The one aromatic side chain in this site is a tyrosine on a target helix, with greasy neighbors and a glutamate close by. The target is a UspA domain-containing protein from a Paracoccaceae bacterium, a member of the universal stress protein family. The binder is a minibinder, a small helical protein of 94 residues. All structures and outcomes described here came out of computation; nothing was measured at the bench.

Target sequence: MSGGITHILCGVDGSPAACIAAERAAGLAVALGARLSFVAVARSGTPDPALAGYMRDEGIGEEPVPLLPEGAESCLATALSRAADAGYTGAVRLVRTGKVALTLISVADEIGADTIAIGRHRHSGLRRTVVGSVAQEIADRTSLTILSCCC
Starting binder sequence: SPLAIRLSQMTYKELFRYMDREADKLYRRLRRRYRVKPSKRKRLRRLVKKLVVWKSLFLVMIGYGPFADPDNVREAKRMKKEALRDLRRFLRRQ

In silico complex, binder last:
Amino acid sequence: MSGGITHILCGVDGSPAACIAAERAAGLAVALGARLSFVAVARSGTPDPALAGYMRDEGIGEEPVPLLPEGAESCLATALSRAADAGYTGAVRLVRTGKVALTLISVADEIGADTIAIGRHRHSGLRRTVVGSVAQEIADRTSLTILSCCC
Amino acid sequence: SPLAIRLSQMTYKELFRYMDREADKLYRRLRRRYRVKPSKRKRLRRLVKKLVVWKSLFLVMIGYGPFADPDNVREAKRMKKEALRDLRRFLRRQ
């Protein structure tokens, strides 16, 4: 029993930094015997053309279609592949919609994760972006262990 | 529900294959149970597919948990109930 890291929740968005985070979270999970879960957080409201096409081809109409977040399954598939390369199989994968930092914290509470892993781009010196602040936003709101993986 | 969680984690490819398989299984069961005439089988297949699709989408959204969009959950539930009602009405006439 590790005492501190038993279940890692890794946020993924398909970026190179997220791929590094997935690899490192998986390596750590293997080394510690911890559980690993991945979550893709997406914004709601975008029509899903693949689902709409499927429904049209099956002749079941064009009623409003609940959205699966666009690209979420691709991000999760990549993360699962990177985890397998690092020696971890069977990671749980989750899809959620909402604000990234708040959603990661809420999912961690829901599934009993004690650790949140995320990727982070290193900023060049002249400009900052809101995306680079997700790790800080999480840290400001929770005492969970945070693994911020820079690419 | 374990099924809802599993469905919410599927890729589109996995989900479409799951829905195709479940619809075919239900179609074959109902066709045999109600002895549906060949002239009515295309309509049965369409009604079954609609039900399986909306039931599966509803379960996907339940698997998203508290972050599911409540309007989408309500609409999927409504469409599932409507598809079930339409299928039951069709079967009663067999």

The tyrosine is Tyr54 of the target. It shares its helix with Ala50, Leu51, Met55 and Glu58. Beyond that helix runs a loop that mixes acids (Glu62, Glu63, Glu70) with hydrophobic residues (Ile60, Val65, Leu67, Leu68), and strand residues such as Arg93 and Val95 border it. The starting binder had no reliable modelled placement on this surface. It was the first incumbent, the design against which the next variant was judged.

The first variant carried Lys50Glu, on the binder's helix 3, and Phe67Tyr, in the loop between helices 3 and 4. It was predicted to stick to the target worse than the incumbent. Neither design was placed reliably, so there were no contacts to explain the result. Lys50Glu did reverse a charge on a binder facing an acid-rich site, which may have hurt, but the two substitutions were not separated. The starting design stayed the incumbent.

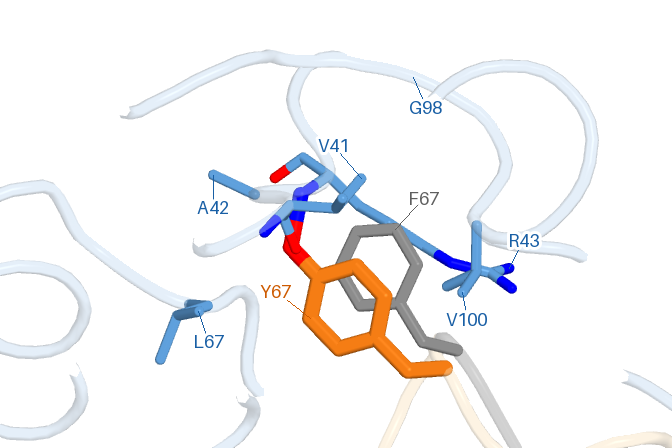
Close-up of Phe67Tyr, with the old binder laid onto the new pose, the old side chain in gray, the new one in orange and target residues including Leu67, Val41 and Val100 in blue. The close-ups each come from a single predicted structure, whose polar contacts are dashed; the text follows the consensus of the predictions, so the two can differ.

The next variant combined Lys49Tyr and Tyr64Phe, both on helix 3 of the binder. Its predicted binding affinity declined. The first substitution gave up a positive charge and the second a hydroxyl group, but again neither side chain had a dependable position before or after. The contacts could not say which change mattered, and the incumbent was kept.

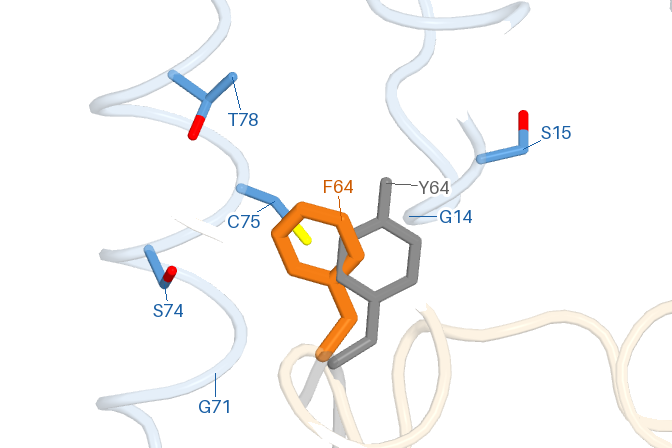
Close-up of Tyr64Phe, with the old binder laid onto the new pose, beside target residues including Ser74, Cys75 and Thr78.

Tyr12Leu/Asp20Leu then put two leucines on helix 2 of the binder. Set against the incumbent, the predicted binding outcome was a loss. Leucine at 12 removed an aromatic ring with a hydroxyl, and leucine at 20 removed a negative charge. With no reliable placement for either design, the cause stayed open. The starting design was still the one to beat.

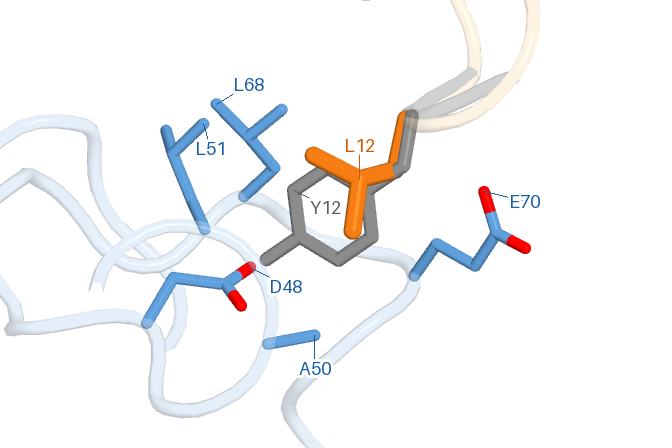
Close-up of Tyr12Leu, with the old binder laid onto the new pose, beside target residues including Asp48, Leu51 and Glu70.

Another variant returned to position 12 with Tyr12Arg, joined by Met61Leu on helix 3. It was predicted to stick to the target far better than the incumbent. The model now placed the binder with confidence. Arg12 formed a salt bridge with the target's Asp48, lay against Ala50, Leu67 and Glu70, and hydrogen-bonded through its side chain to the backbone of Leu68. The binder's Leu61 rested against the target's Leu67. A positive charge facing Asp48 is a likely part of the gain, though the pair was not split. This variant became the incumbent.

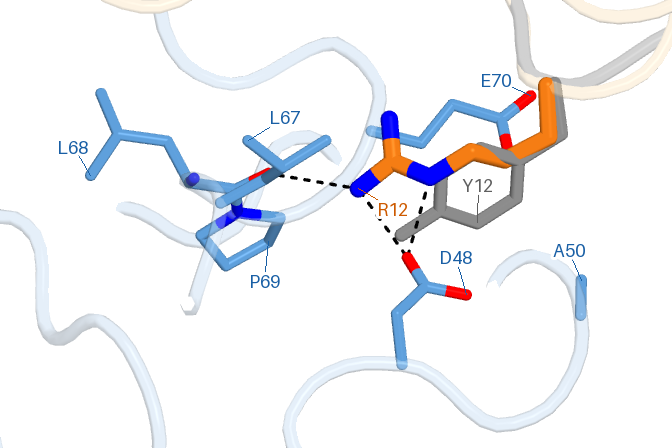
Close-up of Tyr12Arg, with the old binder laid onto the new pose, beside target residues including Asp48, Leu68 and Glu70.

Arg12Asn was tried next with Pro66Asp, in the loop after helix 3. The predicted binding affinity declined sharply, and the confident placement was gone. In the incumbent, Arg12 held its salt bridge to Asp48 and its neighboring contacts, while the binder's Pro66 touched the target's Arg93. Asparagine carries no charge with which to replace that salt bridge, a plausible reason for some of the loss. The share due to Pro66Asp is unknown. The incumbent stood.

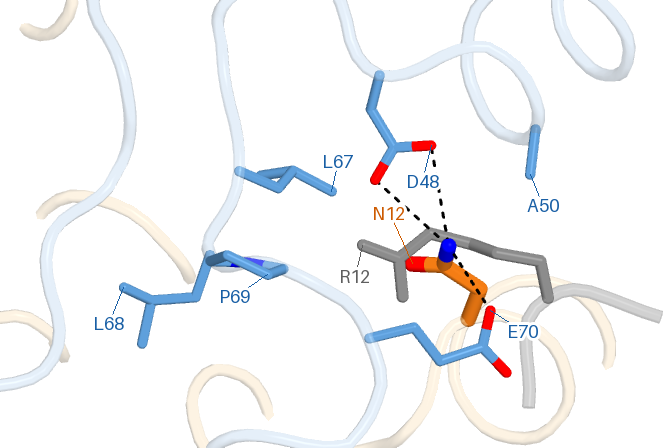
Close-up of Arg12Asn beside target residues including Asp48, Leu68 and Glu70.

Phe16Ser/Phe67Leu changed one aromatic residue on helix 2 and one in the loop. Against the incumbent, the predicted binding outcome was a loss. Phe16 had rested against Ala50, Leu51 and Tyr54; Ser16 reached only Tyr54. At 67, leucine kept the target's Leu68, Arg93, Leu94 and Val95 but lost Leu76, and its backbone gained hydrogen bonds with Val95 and Arg96. The whole pose shifted, costing Lys50 its salt bridge with Glu62. A small polar serine probably suited the greasy patch poorly, but the two changes came together. The incumbent was retained.

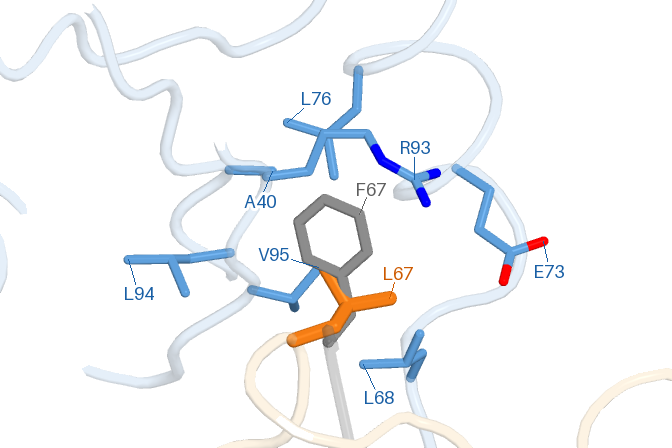
Close-up of Phe67Leu beside target residues including Leu68, Arg93 and Val95.

On helix 3, Lys49Val and Lys50Arg were introduced together. The variant was predicted to stick to the target far worse than the incumbent. Lys49 had hydrogen-bonded to Tyr54 and formed a salt bridge with Glu58; Lys50 had paired with Glu62 and touched Ile60. No confident placement remained. Valine could not answer the charge of Glu58, which may have contributed, whereas arginine at 50 kept its positive charge. The joint test left the blame unassigned, and the incumbent did not change.

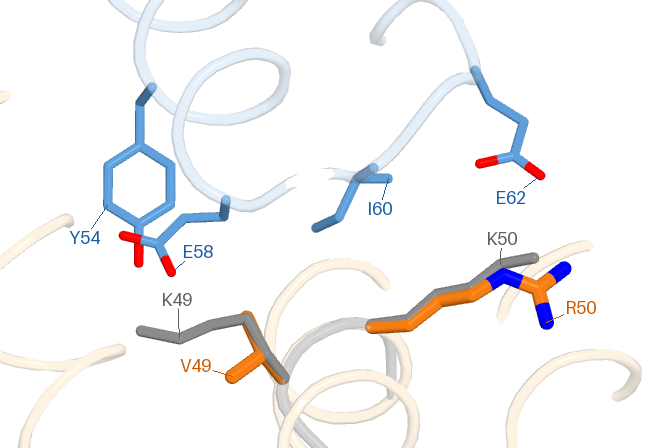
Close-up of Lys49Val/Lys50Arg, with the variant laid onto the earlier design's pose, beside target residues Tyr54, Glu58, Ile60 and Glu62.

Glu75Tyr was a lone substitution on helix 4 of the binder. Its predicted binding affinity declined by a wide margin. Glu75 had touched the target's Val65, and with tyrosine there the model lost its confident placement altogether. One modest contact does not explain so large a drop. The incumbent carried on unchanged.

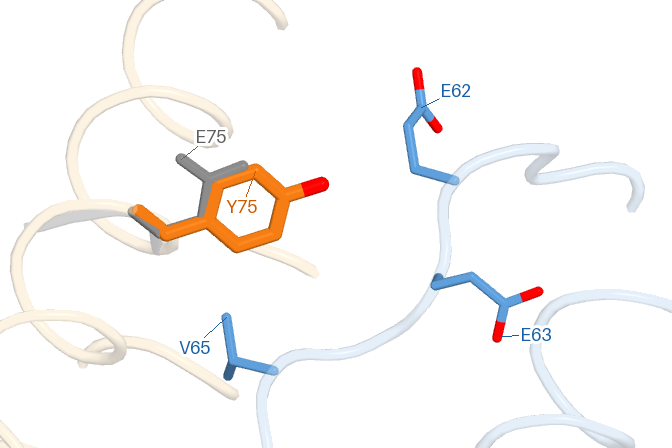
Close-up of Glu75Tyr, with the variant laid onto the earlier design's pose, beside target residues Glu62, Glu63 and Val65.

The next pair was Leu57Trp, on helix 3, and Phe67Tyr, in the loop. Measured against the incumbent, the predicted binding outcome was a heavy loss. Leu57 had rested against the target's Leu51, and Phe67 against Leu68, Leu76, Arg93, Leu94 and Val95. Neither new residue had a reliable position. Tryptophan is much larger than leucine and may have crowded the interface, but Phe67Tyr could have contributed too. The incumbent remained in place.

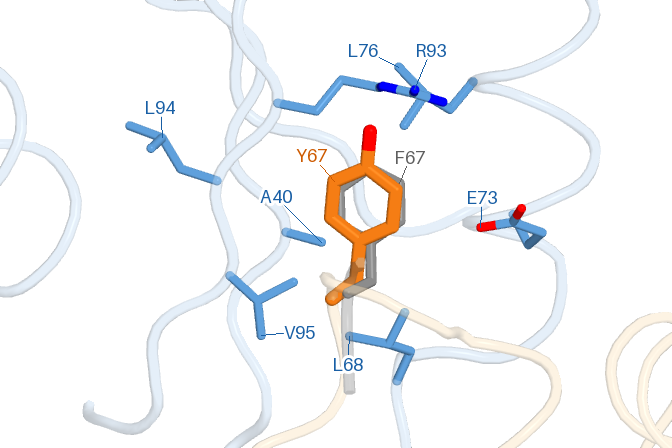
Close-up of Phe67Tyr, with the variant laid onto the earlier design's pose, beside target residues including Leu68, Arg93 and Val95.

Leu61Phe/Tyr64Trp enlarged two side chains on helix 3. This variant was predicted to stick to the target far worse than the incumbent. The binder's Leu61 had met the target's Leu67, while Tyr64 had touched Leu67 and Leu68 and hydrogen-bonded through its side chain to the backbone of Leu68. Confidence in the placement disappeared. Crowding by the larger rings is a reasonable guess, with no way to divide it between them. The incumbent was kept.

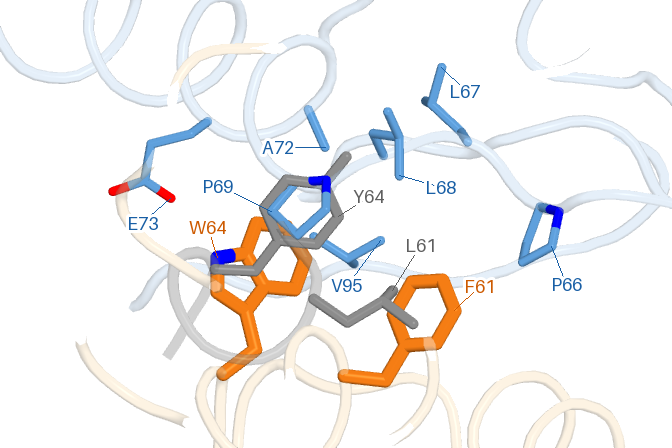
Close-up of Leu61Phe/Tyr64Trp beside target residues including Leu67, Leu68 and Val95.

Phe16Val, on helix 2, was paired with Asp69Asn in the loop. The predicted binding affinity held steady. Val16 kept Tyr54 but gave up Ala50 and Leu51; position 69 had no lasting contact either way. Elsewhere, Arg12 gained Leu51 and Asp20 gained Tyr54, while Leu57 exchanged Leu51 for Pro64. Valine is smaller than phenylalanine but still hydrophobic, which may be why the change was tolerated. With nothing gained overall, the incumbent stayed.

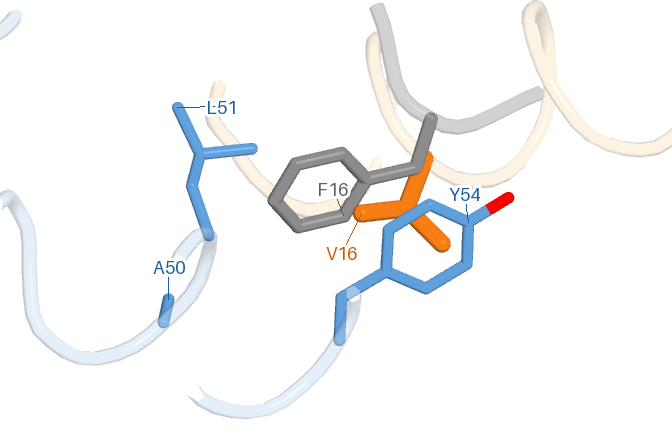
Close-up of Phe16Val beside target residues Ala50, Leu51 and Tyr54.

Val53His, on helix 3, came with Phe67Ser in the loop. Relative to the incumbent, the predicted binding outcome was a severe loss. Val53 had rested against Met55 and Ile60, and Phe67 against its cluster around Leu68 and Val95. Both substitutions put a more polar side chain where a hydrophobic one had been, a likely source of trouble, though their effects were not separated. The incumbent held its place.

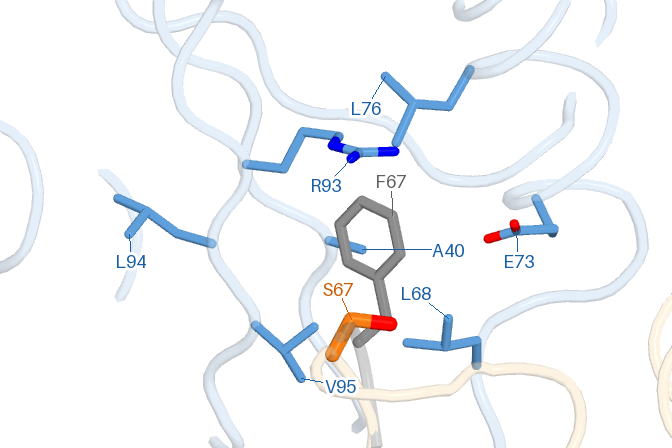
Close-up of Phe67Ser, with the variant laid onto the earlier design's pose, beside target residues including Leu68, Arg93 and Val95.

Thr11Ser, in the loop before helix 2, was combined with Lys25Arg on that helix. The variant was predicted to stick to the target as well as the incumbent. Thr11 had rested against Glu70, which Ser11 only grazed; position 25 had no steady target contact before or after. Both swaps kept the general chemistry, which fits the level result. A few contacts by Lys50, Tyr64 and Phe67 were also lost. The incumbent was not replaced.

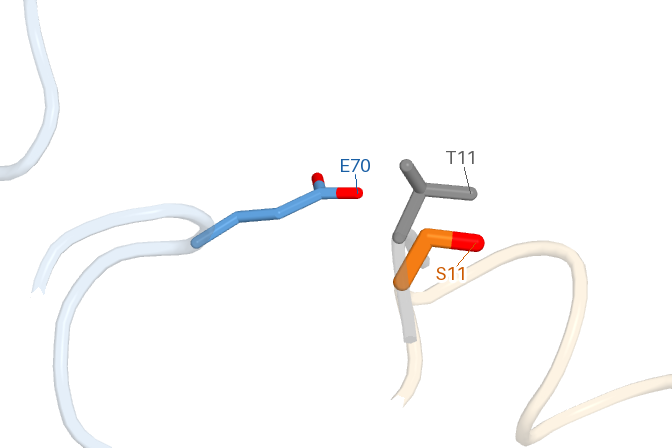
Close-up of Thr11Ser beside target residue Glu70.

Phe16His tested position 16 by itself. The predicted binding affinity fell steeply. Phenylalanine had lain against Ala50, Leu51 and Tyr54, and with histidine the confident placement vanished. Histidine is more polar, and so probably less at home in that largely hydrophobic pocket. The incumbent went forward again.

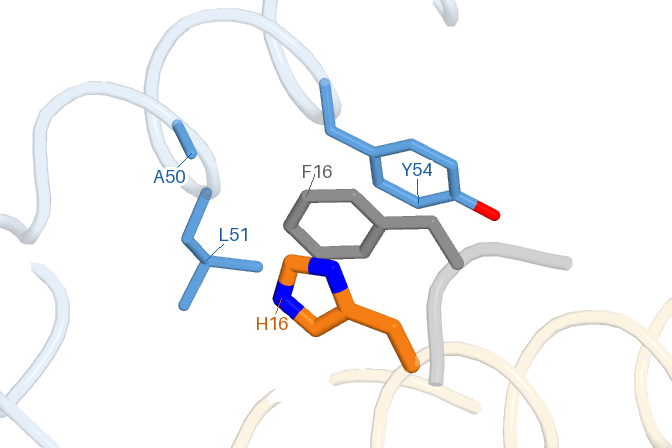
Close-up of Phe16His beside target residues Ala50, Leu51 and Tyr54.

Glu75Arg, also a single substitution, revisited helix 4. Compared with the incumbent, the predicted binding outcome was a gain. Glu75 had touched Val65; Arg75 instead used its side chain to hydrogen-bond to the backbone of Glu63. The binder's Leu61 gained Val65 and Asn72 a hydrogen bond to Thr97, while Lys50, Val53 and Tyr64 each lost a contact. A positive charge probably suited the acidic stretch around Glu62 and Glu63 better than a negative one, though charge alone does not explain tyrosine's failure here. Glu75Arg was carried forward in the new incumbent.

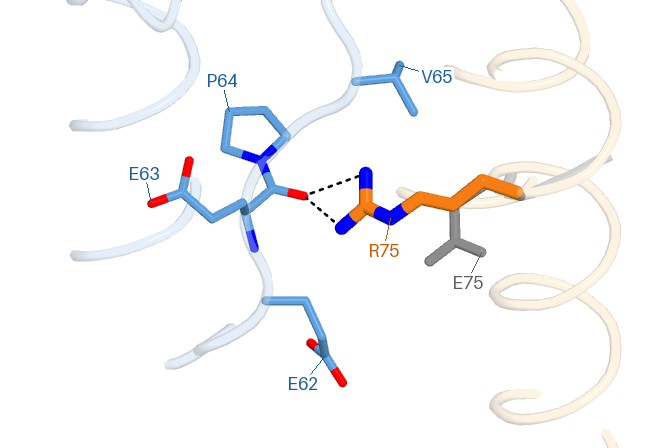
Close-up of Glu75Arg beside target residues Glu62, Glu63, Pro64 and Val65.

Phe16Tyr and Lys49Pro were then added together, on helices 2 and 3. The variant was predicted to stick to the target worse than the incumbent. Tyr16 kept Leu51 and Tyr54 and hydrogen-bonded to the backbone of Leu51, but lost Ala50. Pro49 merely grazed Glu58 and Ile60, where Lys49 had formed a salt bridge with Glu58 and a hydrogen bond to Tyr54. Proline's lack of charge may account for part of the loss, but the pair was not separated. The incumbent survived.

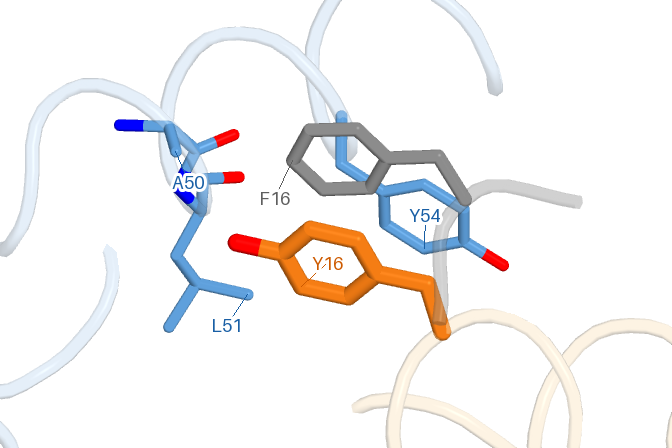
Close-up of Phe16Tyr beside target residues Ala50, Leu51 and Tyr54.

Val73Lys/Met79Lys placed two lysines on helix 4. The predicted binding affinity improved. Lys73 had no steady target contact, just like the valine before it. Lys79 kept Met79's place against Glu62 and added a salt bridge to it. Nearby, Trp54 gained a hydrogen bond to Glu62, and Val53 touched Met55. The new charge pairing is a plausible contributor, but Lys73 was never tested apart. Both lysines entered the incumbent.

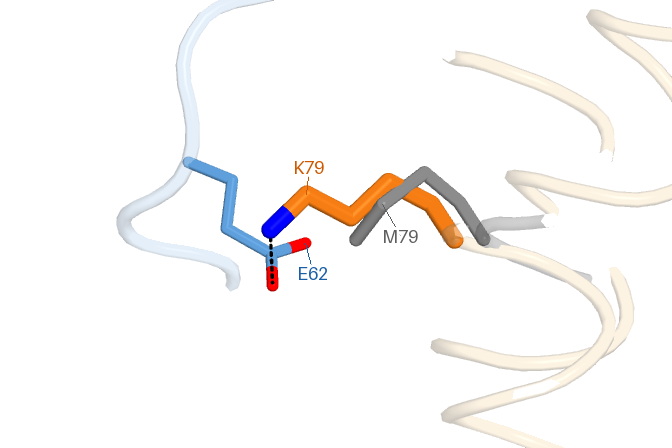
Close-up of Met79Lys beside target residue Glu62.

That variant was the overall best, predicted to bind far better than the starting design and placed with confidence. It carries Tyr12Arg, Met61Leu, Val73Lys, Glu75Arg and Met79Lys.

Final binder sequence: SPLAIRLSQMTRKELFRYMDREADKLYRRLRRRYRVKPSKRKRLRRLVKKLVVWKSLFLVLIGYGPFADPDNKRRAKRKKKEALRDLRRFLRRQ

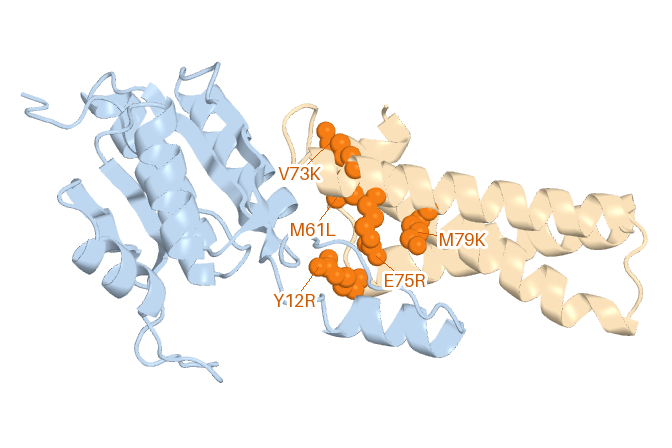
The whole final complex, with the target in pale blue, the binder in pale orange and the side chains that differ from the start shown as orange spheres.

What this target wants, as far as the predictions go, is positive charge set around a hydrophobic core. They favor arginine at binder position 12, facing Asp48 and the backbone of Leu68; tyrosine, leucine and asparagine there all belonged to weaker designs, though always alongside another change. Lysines at 49, 50 and 79 answer Glu58, Glu62 and Glu62 again, and arginine at 75 reaches the backbone of Glu63. The case for arginine over glutamate or tyrosine at 75 is the clearest, because both comparisons were single substitutions.

Position 16 should stay hydrophobic against Ala50, Leu51 and Tyr54. Histidine alone was predicted to be very costly, while valine was tolerated in a paired test. Val53, Leu57 and Leu61 complete the greasy contacts, and Tyr64 adds a hydrogen bond to the backbone of Leu68. The predictions advise against polar replacements at 53 and bulky aromatic ones at 57, 61 or 64, with the caution that each was tested in company. Phe67 is less settled: every change there was paired, and it makes no listed contact in the final model. Finally, Asp20 and Glu82 of the binder sit near the target's Glu58 and Glu62, like charge near like. Asp20 also hydrogen-bonds to Tyr54, so any change there would have to weigh that contact against the repulsion.